The target is a putative DUF1018 domain protein from Campylobacter.

Target sequence: MNQSEYRKRLLTLIHINPLYKQIVENGAWQEWLMLRFGVESSKELSISELNLALDILQERVDDRLGFEPDIKGRRIFKKGAITQKQLKKIEVLIDVLGWDENSARRFYYRQIGALVTNIALLNSSQATKIITGLSAVIKCEKNPKKS

Starting minibinder: GLKKLIKKIDKVNAKVDAISKKSDKLSKDDAKKLLAYRDDLKELRKKVKKIDDEDGDKYSKKEVNDARLDVRFLKASTNPIEMIIKVREAKQ

A model of the two together, with the target as the first chain:
């Protein structure tokens, strides 16, 4: 089976799945994908990510939010994804601040207006806004009298 | 204005309460998250109520906007948990 045929089979299995049909019936499929994989359409997913989505729907894998993206398996025309430099910067800034996950997610929401389930799923513009905001908070903590 | 925001907070809190009554459909981790969200909503309600009672003159536009975004954040955080319950209810 070539990769194109295998991909079509995976999409078919997803589309006939009873949980998928319920998610679509609730108008929630795009949100389901975004929360787990950071994409607006299953067309953007790699074959590995399609397998994972199917496994979640078939309850072979525990469901959770913010799975690690398979950037290598996605198309290169997806410009504007978060860079490794930006990822590392956010991690360092969060370490300096010592925030728990919920506090960090609340702050991210204030910066970009979206729930961030995994920072690896951000685009570059969103990451820039978050880095700028985190840097500003750290600056204020070092110089509270300058506010 | 801010009275509308308090109404939105109360609406999200009612949603959290409704989800909590179906706790047999939730993992322990999801139930813990709901309790944390309820606590956050309570604190946020106090903050918004205080701003509203003091006519907001002592508070910046940023502080008010952050409160609005925090309400949206808490609502958005409950949506995935609500979807899990809806899916599990339909499955059974």

Nothing here is measured in a lab: every structure and every effect is a computer prediction.

## Mutant 1

What does A to Y at position 76, in the binder's third helix, do?

Computed binding goes down. Alanine only grazes target Y109 and L115, while tyrosine rests against Y109. That closer contact does not explain the loss, and the starting sequence remains the working design.

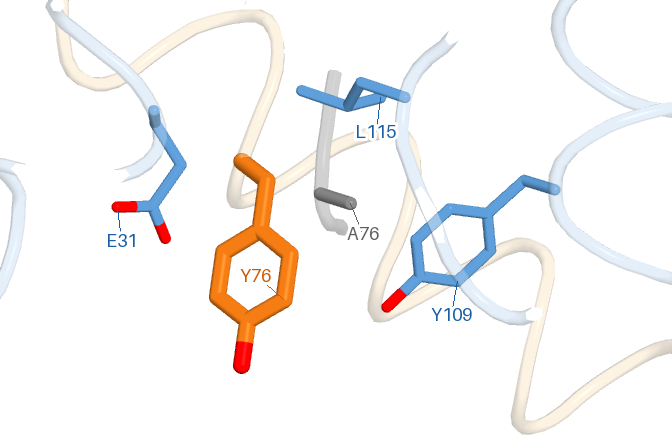
A to Y at position 76 near target E31, Y109 and L115, with the old side chain gray, the new one orange and target residues blue. In every panel, a dashed line is a polar contact in that particular model; the description keeps to bonds found in a majority of the models.

## Mutant 2

How does F to Q at position 73, one turn earlier, fare?

It is a far poorer predicted binder. Phenylalanine nestles among target R105, R106, Y109 and L115, whereas the glutamine mutant cannot be placed reliably. The ring probably anchors the helix against this patch.

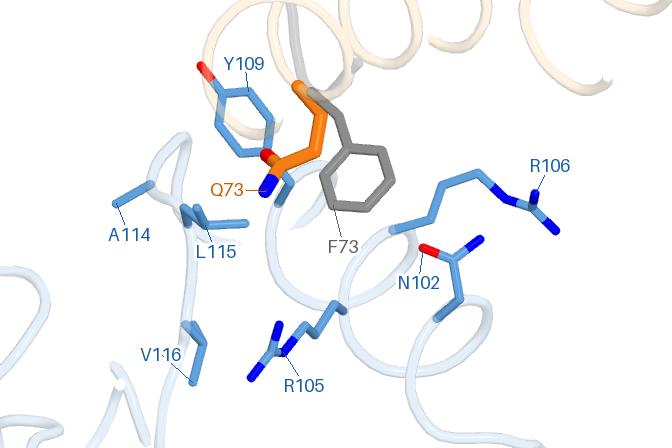
F to Q at position 73, overlaid on the earlier pose, with target R105, R106, Y109 and L115.

## Mutant 3

What follows from L to M at position 69, also in helix 3?

Computed binding goes up. Leucine lies against target R110 alone, while methionine also reaches Y109, plausibly because its longer, unbranched chain can span both. M69 joins the working design.

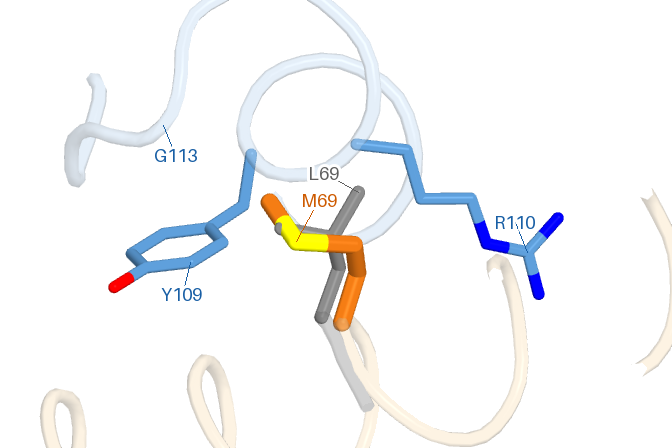
L to M at position 69, with target Y109, R110 and G113.

## Mutant 4

What about K to I at position 91, at the end of helix 3?

This mutant outperforms the working design in silico. Lysine's salt bridge to target E59 gives way to nonpolar contact with target L19 and I23. The binder shifts: its K33 and P80 meet target F67, P80 reaches target L115 but leaves L35 and L65, and its V87 leaves target L19. An uncharged residue may suit the hydrophobic patch better, though the shift could also contribute. I91 is carried forward alongside M69.

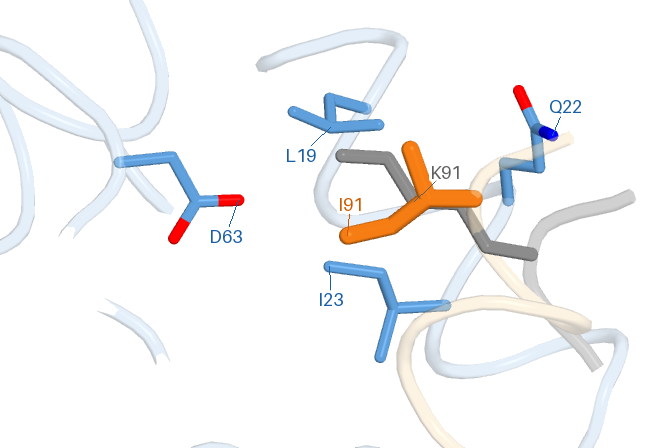
K to I at position 91, the old binder overlaid on the new pose, with target L19, Q22 and I23.

## Mutant 5

How does the design respond to F to T at position 73?

Computed binding falls steeply. Threonine loses the ring's contacts and merely brushes target A120. The binder moves, separating its D40 from target N102 and its D66 from target R110. Threonine is probably too small to replace the ring.

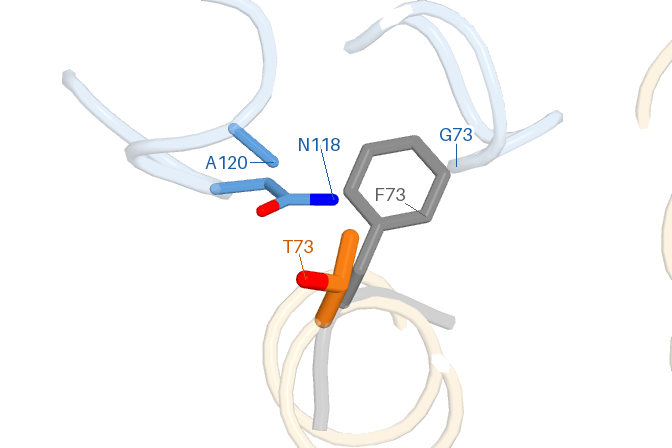
F to T at position 73, the old binder overlaid on the new pose, with target N118 and A120.

## Mutant 6

What is the effect of D to E at position 66, in helix 3?

The mutant underperforms in silico. Aspartate forms a salt bridge with target R110, but glutamate finds no lasting partner. The pose shifts, and binder D70 also leaves target R106. Since the charge is unchanged, side-chain length seems to matter.

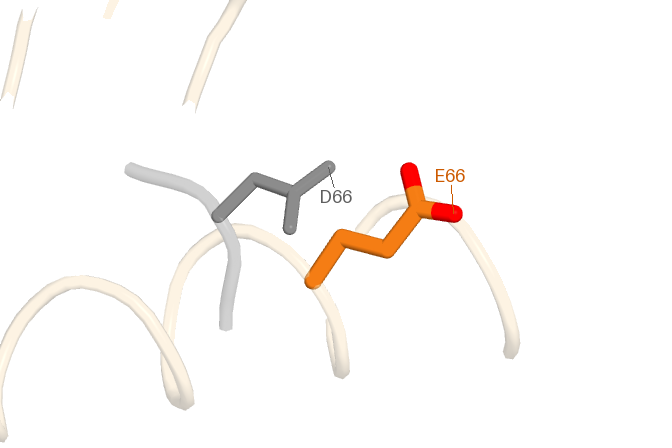
D to E at position 66, the old binder overlaid on the new pose, with no target residue near enough to draw.

## Mutant 7

Where does R to K at position 88, late in helix 3, lead?

Computed binding stays about level. Both side chains lean on target L65, presumably through the hydrocarbon stem they share. The working design keeps R88.

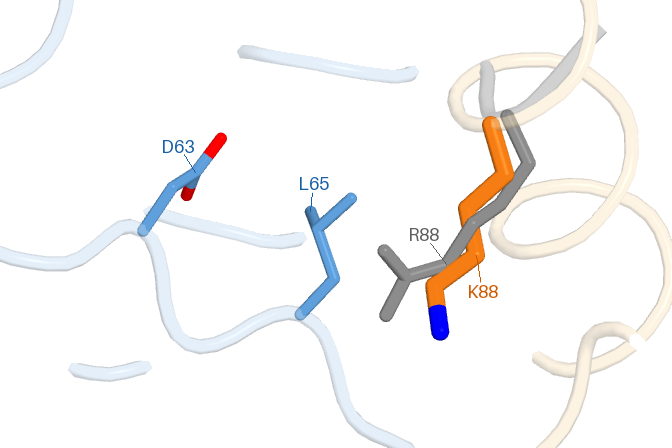
R to K at position 88, with target D63 and L65.

## Mutant 8

What happens with F to L at position 73?

It is a much poorer predicted binder. Leucine still contacts target R105, R106 and L115 but misses Y109. The binder slides, its D66 trading target R110 for R106 and its D40 losing target N102. Hydrophobicity alone appears insufficient without the broad, flat ring.

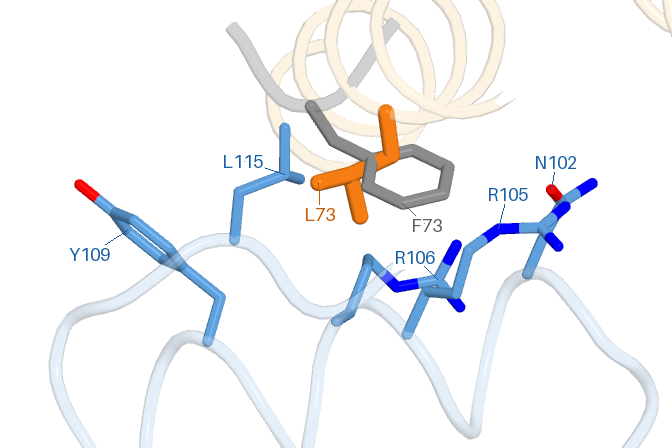
F to L at position 73, with target R105, R106, Y109 and L115.

## Mutant 9

How does I to Q at position 91 compare?

It performs about equally in silico, so I91 stays. Glutamine keeps the contacts with target L19 and I23, adding a hydrogen bond to W32 and a backbone one to Q22, while binder D40 loses its bond to target N102. An uncharged polar residue evidently fits here too.

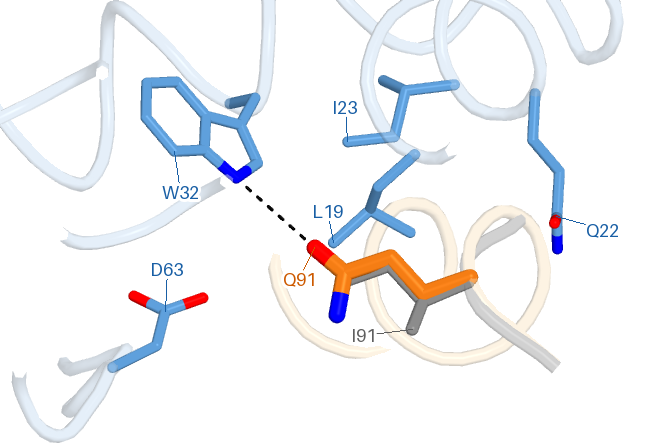
I to Q at position 91, with target L19, Q22, I23 and W32.

## Mutant 10

What comes of P to G at position 80, midway along helix 3?

Computed binding drops sharply. Proline sits against target F67 and L115, while glycine holds no stable contact. Binder K33 and I81 also lose F67, and K33 ends up near the like-charged target R105. Lost nonpolar surface and added flexibility are both plausible causes.

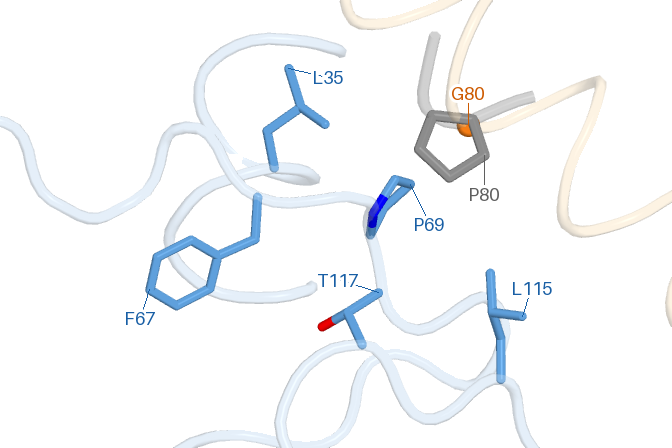
P to G at position 80, with target L35, F67 and L115.

## Mutant 11

And I to Q at position 84, one turn further along?

Computed binding hardly moves, and I84 is retained. Isoleucine presses on target L35 and G66, whereas glutamine only skims L35 and L65. Binder K33, P80 and I81 also lose target F67. The contacts do not explain why this is tolerated.

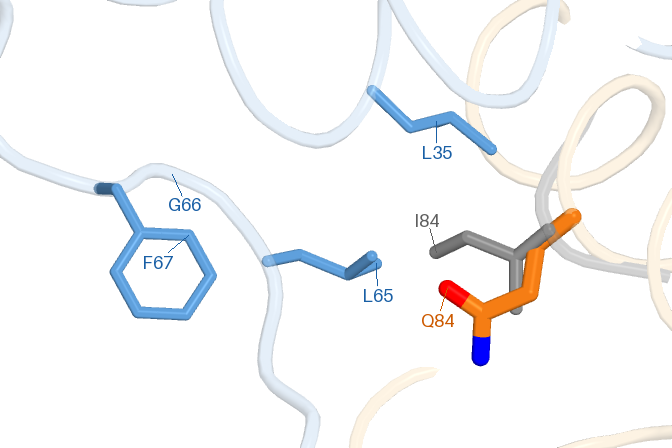
I to Q at position 84, with target L35, L65, G66 and F67.

## Mutant 12

What does V to M at position 87, in the same helix, bring?

The mutant underperforms badly in silico. Valine fits among target E31, W32, L35 and L65, but methionine reaches L19 and I23 instead. The pose shifts, taking binder P80 off target F67 and L115. The longer chain probably cannot fit valine's niche.

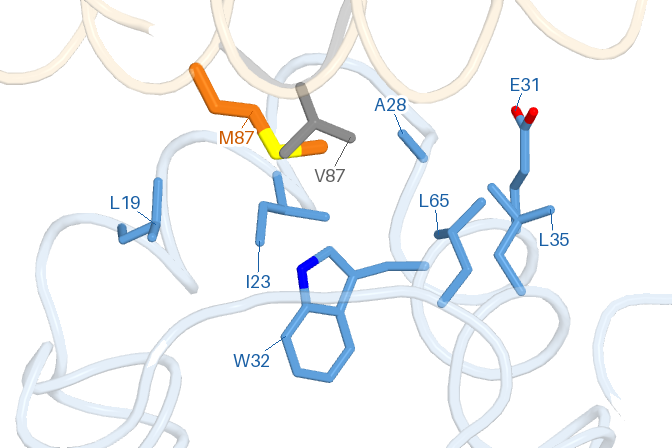
V to M at position 87, with target L19, I23, E31, W32, L35 and L65.

## Mutant 13

How does A to E at position 76 turn out?

It is a comparable predicted binder, and A76 stays. Where alanine only grazes target Y109, glutamate lies against it and forms a hydrogen bond. As with tyrosine, extra contact here brings no gain.

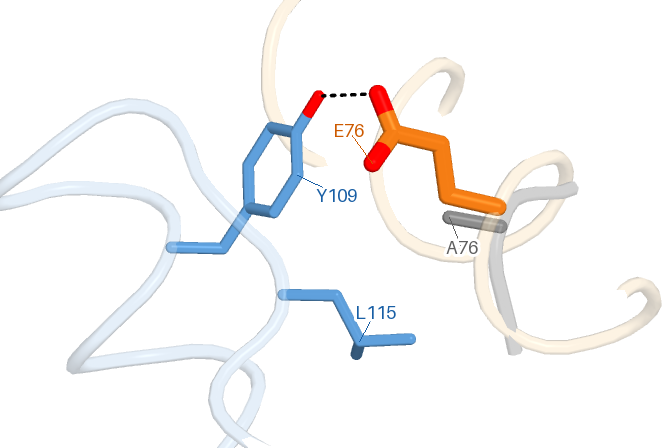
A to E at position 76, with target Y109 and L115.

## Mutant 14

What results from I to M at position 84?

Computed binding is essentially unchanged. Methionine keeps target L35 and swaps G66 for L65, which binder R88 no longer touches. The position appears permissive, and isoleucine remains.

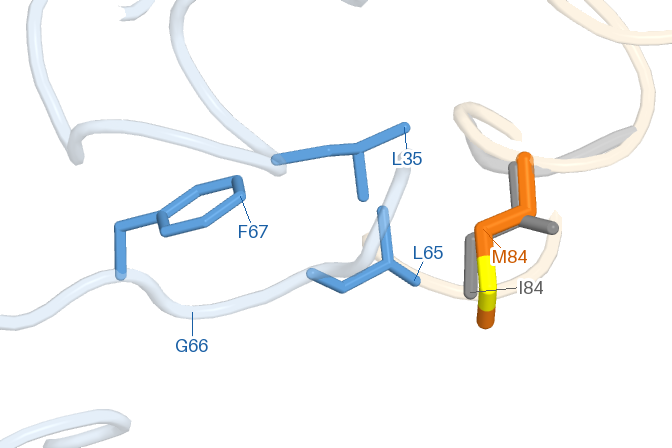
I to M at position 84, with target L35, L65, G66 and F67.

## Mutant 15

What does Y to H at position 37, in helix 2, do?

Computed binding goes down. Tyrosine lightly contacts target F67 and N102, and histidine has no steady partner. Such faint contacts leave the loss largely unexplained.

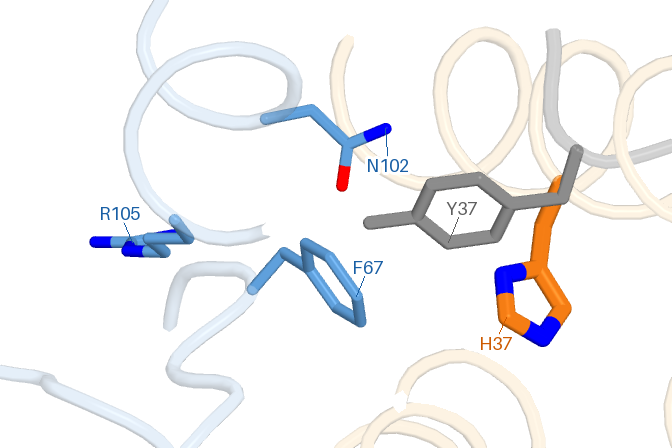
Y to H at position 37, with target F67, N102 and R105.

## Mutant 16

How does I to L at position 91 perform?

It roughly matches the working design in silico, so I91 is kept. Leucine loses target L19 but retains I23 and makes a backbone hydrogen bond to Q22. Exact shape seems unimportant among the uncharged residues tried here.

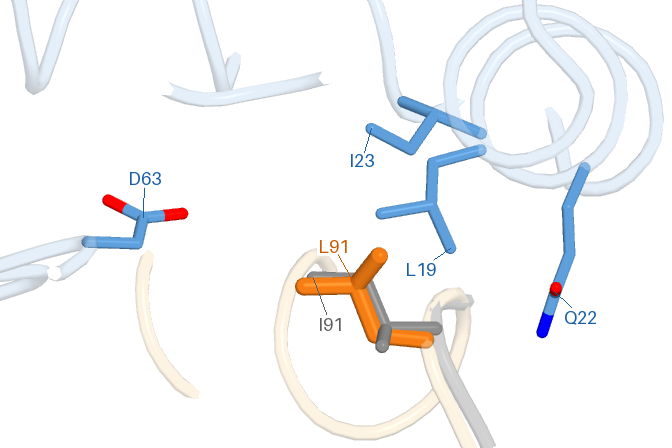
I to L at position 91, with target L19, Q22 and I23.

## Mutant 17

What about P to K at position 80?

It is a poorer predicted binder. Lysine keeps target L115 and gains L35 but loses F67, as do binder K33 and I81. Its hydrocarbon stem may replace some of proline's surface, which would explain a milder loss than with glycine.

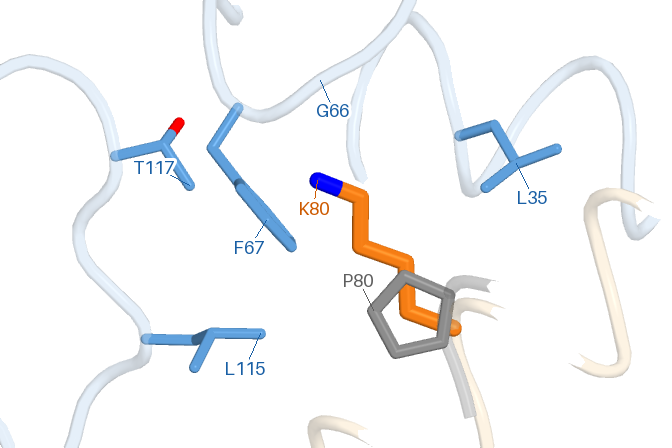
P to K at position 80, with target L35, F67 and L115.

## Mutant 18

What follows from D to S at position 40, in helix 2?

Computed binding holds about steady, and D40 stays. Aspartate makes a hydrogen bond to target N102 and a salt bridge to R106, while serine sustains neither. Those bonds may add little because water competes for the same groups.

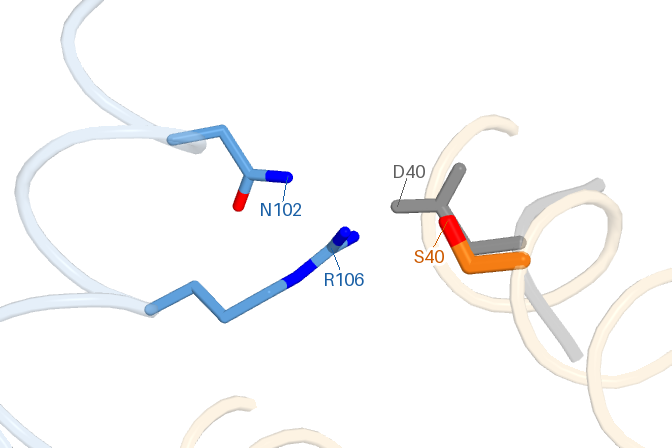
D to S at position 40, with target N102 and R106.

## What the predictions favor

The best design is mutant 4, which combines L to M at position 69 with K to I at position 91. It is a far better predicted binder than the start, with a confidently modelled interface.

Final sequence: GLKKLIKKIDKVNAKVDAISKKSDKLSKDDAKKLLAYRDDLKELRKKVKKIDDEDGDKYSKKEVNDARMDVRFLKASTNPIEMIIKVREAIQ

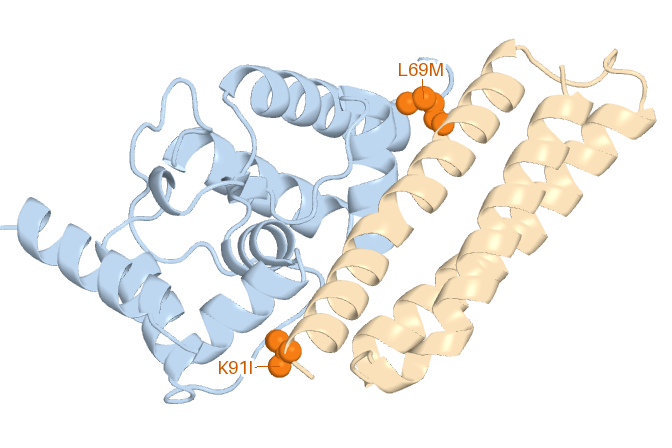
The final complex, with the target pale blue, the binder pale orange and the changed side chains as orange spheres.

Binder helix 3 carries most of the interface. The predictions favor aromatic F73 against target R105, R106, Y109 and L115, proline at 80 against target F67 and L115, and compact valine at 87 beside target W32 and L35. They also prefer methionine at 69 across target Y109 and R110, short acidic D66 paired with that arginine, and an uncharged I, L or Q at 91 near target I23.

Binder positions 40, 84 and 88 tolerate the changes tried. The predictions argue against removing the ring at 73, replacing P80, lengthening the side chain at 66 or 87, or placing tyrosine at 76, histidine at 37 or lysine at 91.